# Fitting an antibody to the tail of a Triparma heme-binding protein

A leucine ends the target chain, capping a loop that runs out of a helix and carries a lysine just before its tip. The target is a heme-binding protein from Triparma, possibly one domain of it, and the binder is an antibody Fv. All structures and binding outcomes here come from computation, and none has been measured.

Target sequence: MPKSIKTLTLAEAEQISAKIEDEASSRSLLMCFTIVDCGGREVLSKRMDGAKFTSVSIARNKALTSSGHMKPTSVLGTAGNRSIELSNNQMFSVVGGGRPICFEGEVVGAVGISGGTPAEDDEIARNAIGSVFPQSKL

Starting binder: VH: QVQLVQSGGGLVKPGGSLRLSCAASGFTISNSHMSWIRQAPGKGLEWVSDIDLLYDDKEYADFVKGRLTISRDNVKNSMYLHMNSLRVEDTAVYYCARSHAHKVVWGQGTLVTVSA VL: EIVMTQSPGTLSLSPGETATLSCRASQMLKNNFFAWYQQRRGQAPRLLIYGASKRATDTPDRFRGSGSGTDFILTISRLEPEDFAVYYCQYIQVDSSTFGQGTKLEIK

In silico complex, binder last:
Amino acid sequence: MPKSIKTLTLAEAEQISAKIEDEASSRSLLMCFTIVDCGGREVLSKRMDGAKFTSVSIARNKALTSSGHMKPTSVLGTAGNRSIELSNNQMFSVVGGGRPICFEGEVVGAVGISGGTPAEDDEIARNAIGSVFPQSKL
Amino acid sequence: QVQLVQSGGGLVKPGGSLRLSCAASGFTISNSHMSWIRQAPGKGLEWVSDIDLLYDDKEYADFVKGRLTISRDNVKNSMYLHMNSLRVEDTAVYYCARSHAHKVVWGQGTLVTVSA
Amino acid sequence: EIVMTQSPGTLSLSPGETATLSCRASQMLKNNFFAWYQQRRGQAPRLLIYGASKRATDTPDRFRGSGSGTDFILTISRLEPEDFAVYYCQYIQVDSSTFGQGTKLEIK
């Protein structure tokens, strides 16, 4: 029998997007970000005015990587990751700024952000996801 | 059945150290939000620290930053609170808790007493 | 910094009566991050209400949560002896969690 899976909705992605923009603006950062569903399919992608257009592909790669590996891209950035990059047809990014979206113990999507340092990108992704999906927290 | 069993408390002098343990059974600690919450004698609940086991993010209350460290051991299916530079005001019962799908499971609590 | 203030501090009632417990926040809160806990003497806390109004598993129907914004209410109808306990409100943020100071519900 086919399995039912939970996946991110557009409405949830829009809430996460709004928080990313607020966080980026408060830090004077110009960002690109992509939000994907549980299958890595793009739900939403934005480039803030003035953000580098080359950051669009970087953000998409971070989102795709996090959705597929179910881990933050900052955790995947180790010396052994070159072989993963070769096997993923260069769609893979192991630089911080990609994070899975978790609901009730399941990954329902992912966020990828580019435009700050890897640490800034990762923190903004974390804050934005947490502002919408707190239900598994105490 | 889902259960958290705590150990590692006791009496310690100011400036001392302890490690609190929280062993899980009936579930793996992956993908669960785990927390430490304390309660001084006769007082209310006070959040101490969180670990998100999916993201490995750790958060600490301001009053414990730099002194307490949360960690986990997935092989032993256990969470720890490493407590250093303890003060008299850290005297409390410390609870570990797991939140998943709007259900919260609590450990039995561990008393930490900091006294000269 | 979010401050949550519960009132009254102590509420003295008899079994069968209705208790109304209040939690007021220093700023607007989102309902889905708000919870109520019960702690009976000598026991660990227990989740009663999540999402401001949804009963947790094993929470009796007589417990009802309501409110939004800065004002949240826990109503306990037909008090049973086991309901005389301390009640805490809680708000969850991405990097922290805040409890109110508690309301003690005691038998008159």
């Amino acid at each position: 029998m086919p399995k039912s899976i939970k996946t991110l909705t557009l409405a949830e992605a829009e809430q996460i997007s709004a928080k990313i923009e607020d966080e980026a603006s408060s830090r004077s950062l110009l960002m690109c970000f992509t939000i994907v569903d549980c299958g890595g399919r793009e739900v939403l992608s934005k480039r803030m005015d003035g953000a580098k257009f080359t950051s669009v592909s970087i953000a998409r790669n971070k989102a795709l990587t996090s959705s597929g590996h179910m881990k933050p891209t900052s955790v995947l950035g180790t010396a052994g990751n070159r072989s993963i990059e070769l096997s993923n047809n260069q769609m893979f990014s192991v630089v911080g700024g990609g994070r899975p979206i978790c609901f009730e113990g399941e990954v329902v999507g992912a966020v990828g952000i580019s435009g700050g340092t890897p640490a800034e990108d990762d923190e903004i992704a974390r804050n934005a996801i947490g502002s919408v999906f707190p239900q598994s927290k105490l | 059945q889902v259960q958290l069993v705590q150990s590692g408390g006791g009496l310690v002098k100011p400036g001392g150290s302890l490690r609190l343990s929280c062993a899980a059974s009936g579930f793996t600690i992956s993908n669960s939000h785990m927390s430490w919450i304390r309660q001084a004698p006769g007082k209310g609940l006070e959040w101490v620290s969180d670990i998100d086991l999916l993201y490995d993010d750790k958060e600490y209350a301001d009053f414990v930053k730099g002194r307490l460290t949360i960690s986990r051991d997935n092989v032993k299916n256990s969470m720890y609170l490493h407590m250093n530079s303890l003060r008299v005001e850290d005297t409390a019962v410390y609870y570990c808790a797991r939140s998943h799908a709007h259900k919260v499971v609590w450990g039995q609590g561990t008393l930490v007493t900091v006294s000269a | 910094e979010i401050v949550m203030t519960q009132s009254p501090g102590t509420l003295s009632l008899s079994p069968g009566e209705t208790a109304t417990l209040s939690c007021r926040a220093s700023q607007m809160l989102k309902n889905n991050f708000f919870a109520w806990y019960q702690q009976r003497r000598g026991q660990a806390p227990r989740l009663l209400i999540y999402g401001a109004s949804k009963r947790a598993t094993d929470t009796p129907d007589r417990f009802r949560g309501s409110g939004s914004g800065t004002d949240f209410i826990l109503t306990i109808s037909r008090l049973e002896p086991e309901d005389f306990a301390v009640y805490y409100c809680q708000y969850i943020q991405v990097d922290s969690s805040t409890f109110g100071q508690g309301t003690k519900l005691e038998i008159k």

Binder residues carry H: or L: for the heavy or light chain, while target residues, such as that final L138, have no prefix. Numbering is sequential along each chain, not an antibody scheme. Each round mutates the running best, initially the starting binder, and is compared with it.

## Round 1: H:H33I/L:S97Y

H:H33 in CDR-H1 rests against K137, and L:S97 in CDR-L3 grazes L138. Is the H:H33I/L:S97Y variant a weaker or stronger partner?

Weaker, the prediction says, and no reliable pose emerges. Losing a flat ring or adding bulk near L138 could each be responsible.

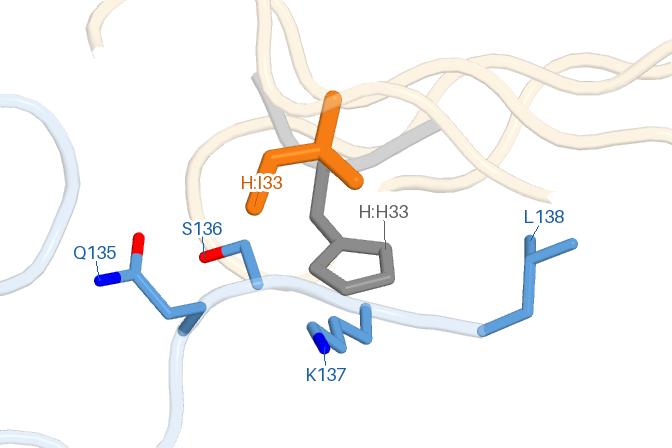
H:H33I beside Q135 through L138, with the old side chain gray, the new one orange and target residues blue. Each close-up shows one of several predicted models, with close polar atoms joined by dashes; a bond that most other predictions lack is treated as absent in the text.

## Round 2: H:D57L

H:D57 in CDR-H2 forms salt bridges with R99 and R126. Does H:D57L help or hurt?

It hurts predicted binding, and the placement becomes uncertain. Leucine is similar in size but neutral, so the arginines probably miss their countercharge.

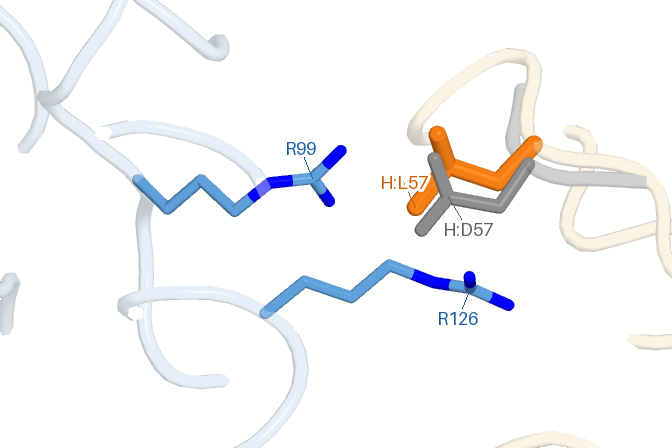
H:D57L near R99 and R126, with the variant laid onto the earlier pose.

## Round 3: H:D57F

The same aspartate also packs against R126. With H:D57F, would the binder hold on more firmly?

No, less firmly in the model, again without a dependable pose. Aromatic rings can stack on arginine, but that apparently cannot replace the charge here.

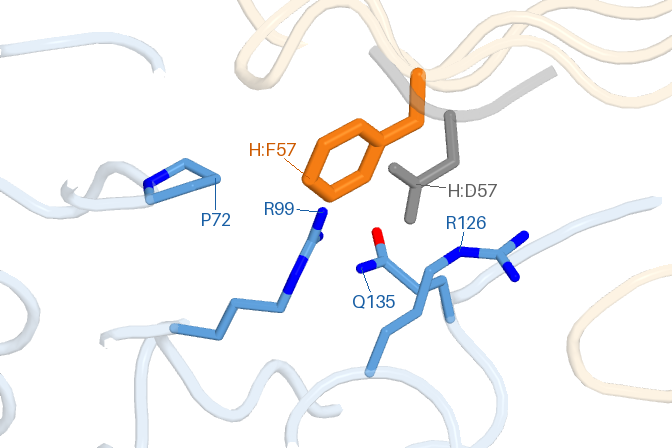
H:D57F with P72, R99, R126 and Q135.

## Round 4: H:D57P/H:A101T

H:D57 pairs with the arginines, while H:A101 in CDR-H3 lies against E104. Is H:D57P/H:A101T a weaker or stronger partner?

Weaker, by prediction, with no settled binding position. Proline also removes the charge and restricts the backbone, which may be explanation enough. The threonine's own effect is unknown.

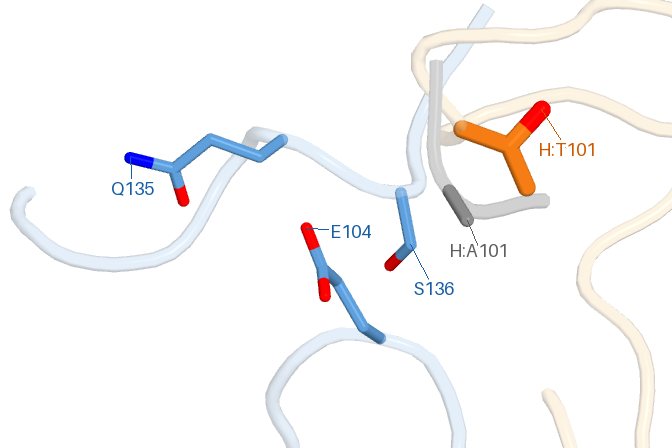
H:A101T near E104, Q135 and S136, with the variant laid onto the earlier pose.

## Round 5: L:V94F

L:V94 in CDR-L3 sits against G130 in the target's helix and makes a backbone hydrogen bond to K137. Does L:V94F help or hurt?

It is predicted to hurt, and the complex cannot be placed with confidence. Glycine allows a close approach to the helix, which a large ring may obstruct.

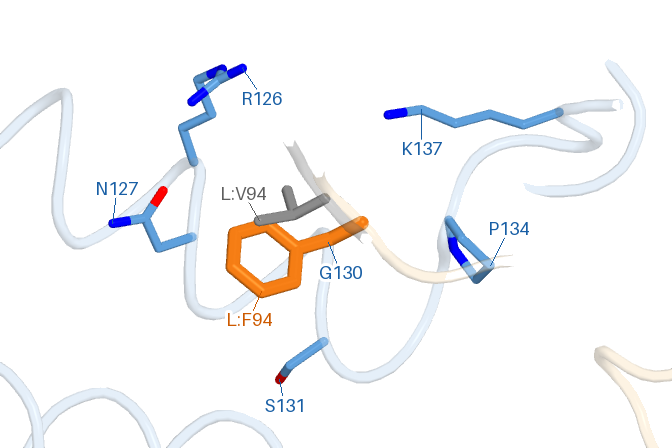
L:V94F with R126, N127, G130, S131 and K137.

## Round 6: H:L54R/L:N32Q

H:L54 in CDR-H2 packs against C102, and L:N32 in CDR-L1 only brushes V132, P134 and Q135. Would H:L54R/L:N32Q give a firmer hold?

Yes, much firmer in the prediction, and this becomes the running best. H:R54 hydrogen-bonds to the backbone of Q135, and L:Q32 to that of V132. L:F33 gains contact with F133 and L:V94 with N127, although H:Y55 loses its bond to P100 and H:A97 leaves L138. Longer polar side chains plausibly reach exposed backbone better, but the credit belongs to the pair.

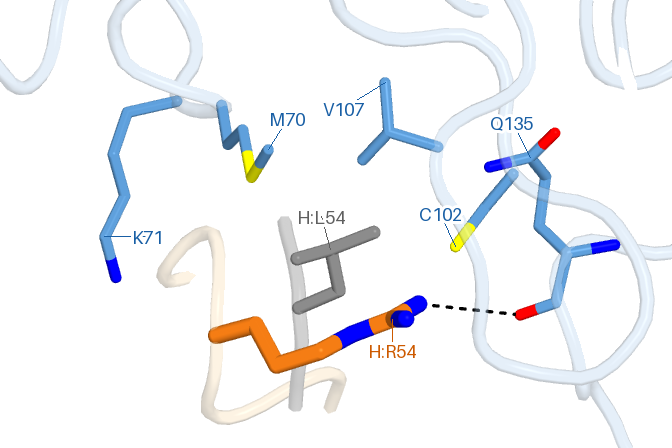
H:L54R among M70, K71, C102, V107 and Q135.

## Round 7: H:V104I

H:V104 in CDR-H3 packs against L138. Is H:V104I a weaker or stronger partner?

Neither, as modelled, so valine stays. Isoleucine keeps the L138 contact, and small gains and losses elsewhere seem to cancel.

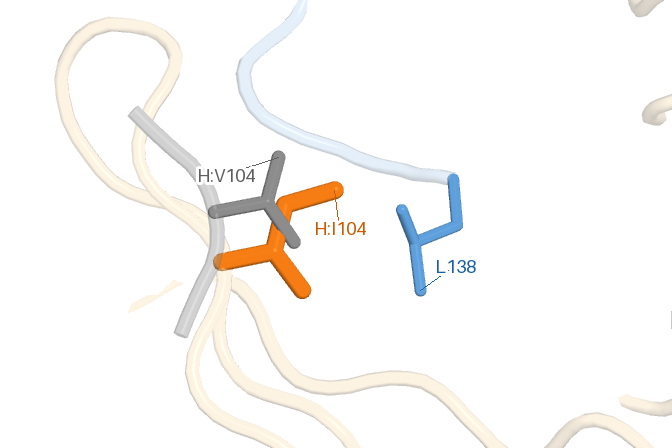
H:V104I next to L138.

## Round 8: L:F33L

L:F33 in CDR-L1 lies across S131, V132, F133 and P134. Does L:F33L help or hurt?

It hurts the computed binding. Of that stretch, leucine reaches only P134, and H:H102 loses a hydrogen bond to E104. The broad ring probably covers the end of the helix better.

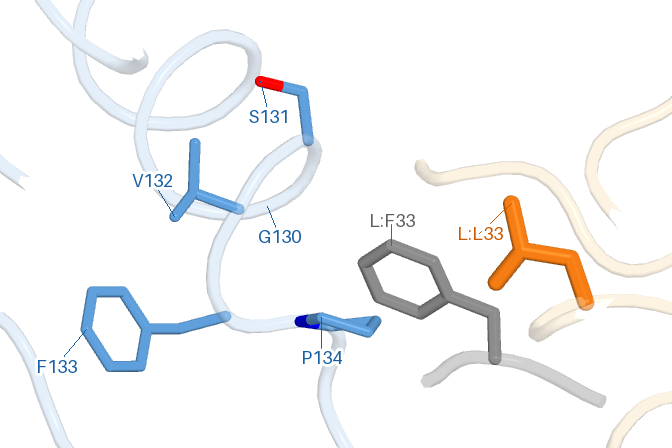
L:F33L against G130 through P134.

## Round 9: H:H33F

H:H33 now rests against S136 and K137. With H:H33F, would the binder hold on more firmly?

Yes, more firmly by prediction, making this the running best. Phenylalanine keeps those contacts, H:R54 gains a hydrogen bond to S136, and H:H102 gains one to the L138 backbone. H:S35 and H:I37 part from L138, and a salt bridge from H:D50 to K137 disappears. A nonpolar ring may better suit the hydrocarbon stem of the lysine.

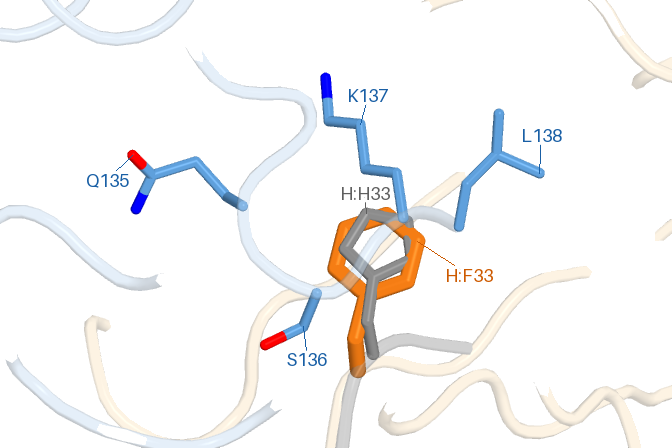
H:H33F beside Q135, S136, K137 and L138.

## Round 10: H:F33Y/L:F33Y

H:F33 meets S136 and K137, while L:F33 spans G130 through P134. Is H:F33Y/L:F33Y a weaker or stronger partner?

Far weaker in the model, with no trustworthy pose. Each ring gains only a hydroxyl, so at least one may lack room or a hydrogen-bond partner for it.

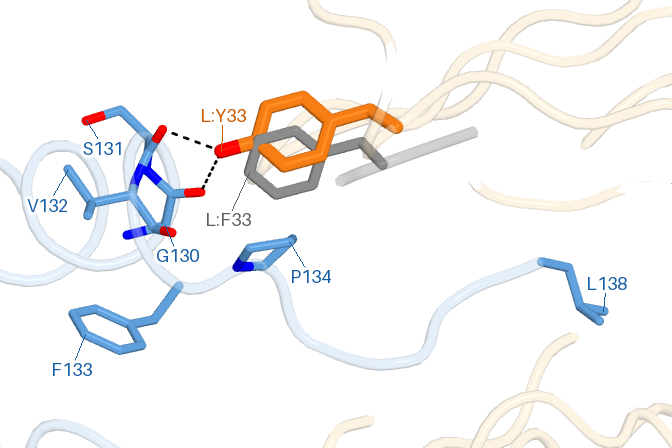
L:F33Y with G130 through P134 and L138.

## Round 11: H:R54Y

H:R54 hydrogen-bonds to S136 and, through its own backbone, to K71. Does H:R54Y help or hurt?

It hurts, according to the prediction. Tyrosine trades those bonds for packing on C102 and V107, while H:Y55 picks up bonds to P100 and Q135. The original leucine also packed on C102, which suggests that reaching the tail is worth more than covering this patch.

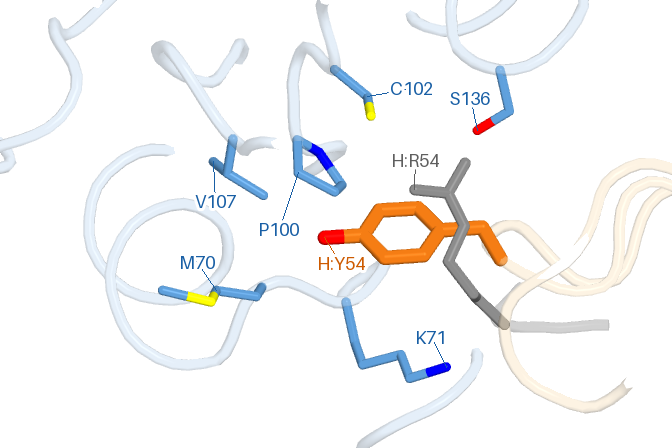
H:R54Y with K71, C102, V107 and S136.

## Round 12: L:F33L/L:I92R

L:F33 covers the helix end, and L:I92 in CDR-L3 packs against K137 and L138. Would L:F33L/L:I92R tighten the hold?

No, the predicted hold loosens, and the pose shifts. L:L33 moves along to P134, Q135 and S136. L:R92 bonds to the S136 backbone and still touches K137, but leaves L138. K137 gains a salt bridge with H:D52 yet ends up near the like-charged H:R54. L:F33L was already unfavorable alone, so the share due to L:I92R is unclear.

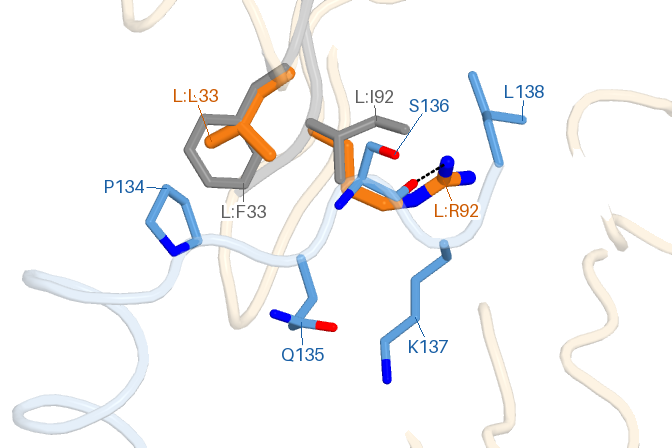
L:F33L/L:I92R near P134 through L138, with the old binder laid onto the new pose.

## Round 13: H:Y55V

H:Y55 in CDR-H2 packs against P72 and P100. Is H:Y55V a weaker or stronger partner?

Much weaker, the model indicates. Valine retains only P72. H:H102 also lets go of L138, and L:Q32 loses its bond to V132. Aromatic rings sit well against proline, and this one may steady the wider interface.

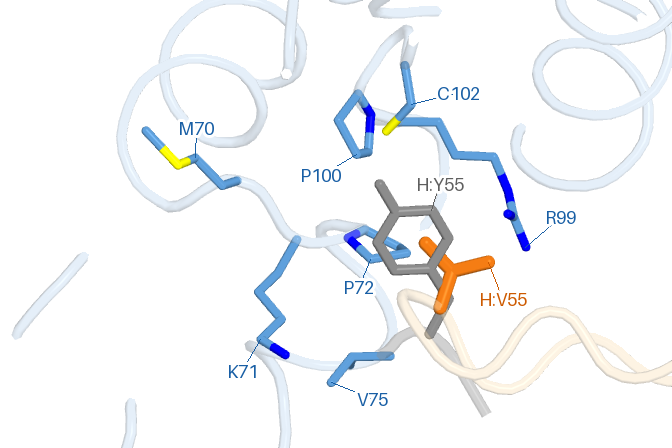
H:Y55V with P72, R99, P100 and their neighbors.

## Round 14: H:D50P/L:V94W

H:D50 in CDR-H2 only skims K137. L:V94 nestles against R126, N127 and G130, with backbone bonds to R126 and K137. Does H:D50P/L:V94W help or hurt?

It hurts predicted binding badly, leaving no convincing pose. Tryptophan may crowd the helix as phenylalanine seemed to, though proline could also distort the binder.

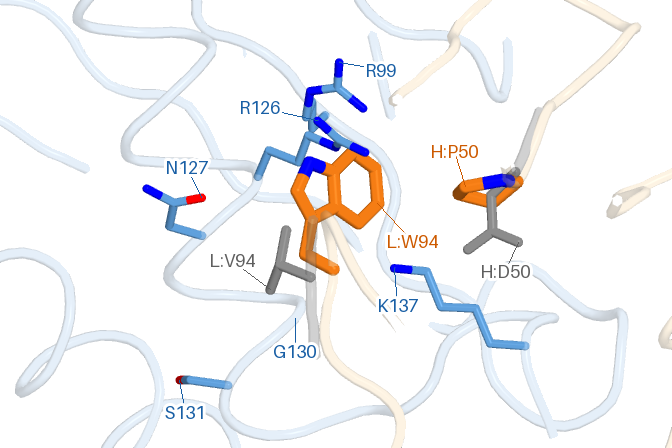
L:V94W/H:D50P near R99, R126, N127, G130 and K137, with the variant laid onto the earlier pose.

## Round 15: H:D50Y

H:D50 lies at the fringe of K137. With H:D50Y alone, would the binder hold on more firmly?

No, far less firmly in the prediction. Tyrosine bonds to R126, and H:S35 and H:I37 return to L138. However, H:R54 loses its bond to S136, H:H102 loses its bond to L138, and H:A101 leaves E104. Added bulk or lost negative charge may unseat the tail, though the contacts alone do not explain so large a drop.

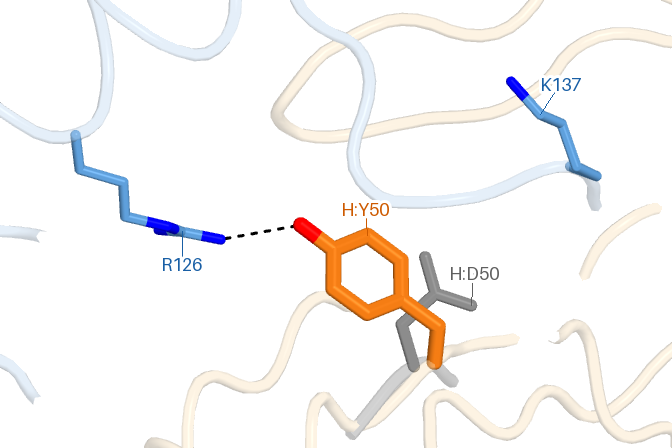
H:D50Y with R126 and K137.

## Round 16: L:Q93E

L:Q93 in CDR-L3 uses its backbone to hydrogen-bond to K137. Is L:Q93E a weaker or stronger partner?

Neither, by prediction, and glutamine stays. Glutamate keeps the bond, as expected of a contact that does not use the side chain.

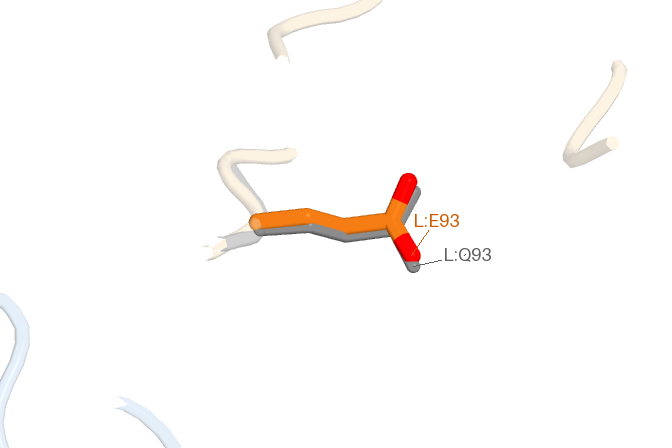
L:Q93E, with no target residue close enough to be drawn.

## Round 17: H:H102N/L:Q90E

H:H102 in CDR-H3 packs against and hydrogen-bonds to E104 and L138, while L:Q90 in CDR-L3 just reaches L138. Does H:H102N/L:Q90E help or hurt?

It hurts greatly in the model, and the binder shifts. H:N102 merely grazes E104, L:E90 has no lasting target contact, and L:A35 loses L138. Asparagine may be too short to bridge the gap, or glutamate may be unwelcome near the chain's acidic end.

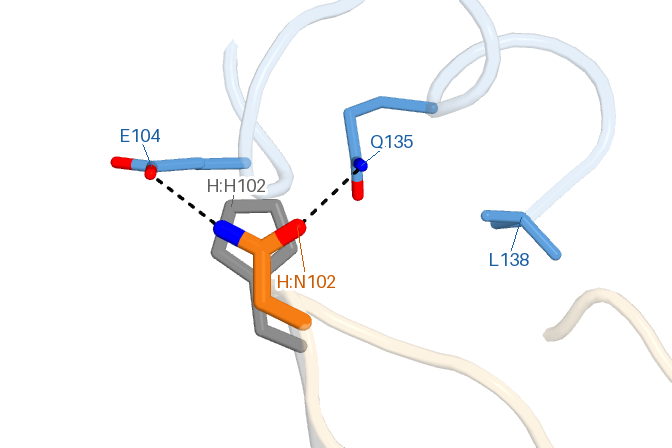
H:H102N with E104, Q135 and L138.

## What the target wants

The best design is the one from round 9, carrying H:H33F/H:L54R/L:N32Q. Its modelled interface is confident, and it is predicted to bind far better than the start.

Final binder: VH: QVQLVQSGGGLVKPGGSLRLSCAASGFTISNSFMSWIRQAPGKGLEWVSDIDLRYDDKEYADFVKGRLTISRDNVKNSMYLHMNSLRVEDTAVYYCARSHAHKVVWGQGTLVTVSA VL: EIVMTQSPGTLSLSPGETATLSCRASQMLKNQFFAWYQQRRGQAPRLLIYGASKRATDTPDRFRGSGSGTDFILTISRLEPEDFAVYYCQYIQVDSSTFGQGTKLEIK

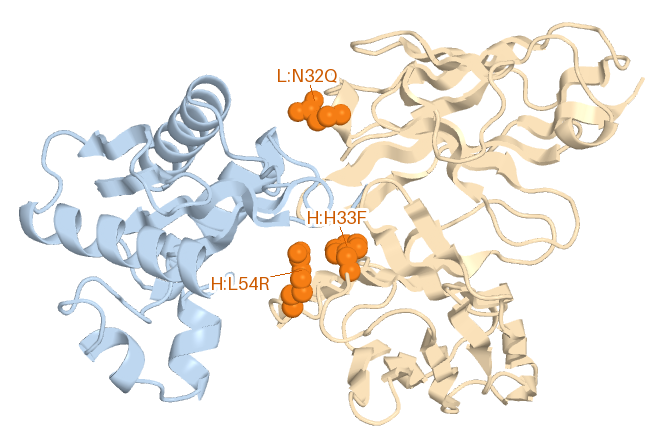
The final complex, with the target pale blue, the binder pale orange and side chains that differ from the start as orange spheres.

The predictions favor rings on the target's loops: phenylalanine at H:33 against S136 and K137, phenylalanine at L:33 across G130 through P134, and tyrosine at H:55 against P72 and P100. They favor a negative charge at H:57 facing R99 and R126, and a compact side chain at L:94 beside G130.

Long polar side chains at H:54 and L:32 are favored together, bonding to S136 and V132. H:H102 and L:I92 appear worth keeping around L138, although neither was changed alone. H:104 and L:93 tolerate the conservative swaps tried.

The predictions argue against removing the H:57 charge, shrinking the rings at L:33 or H:55, placing large aromatics at L:94 or H:50, and putting tyrosine at H:33 and L:33 together.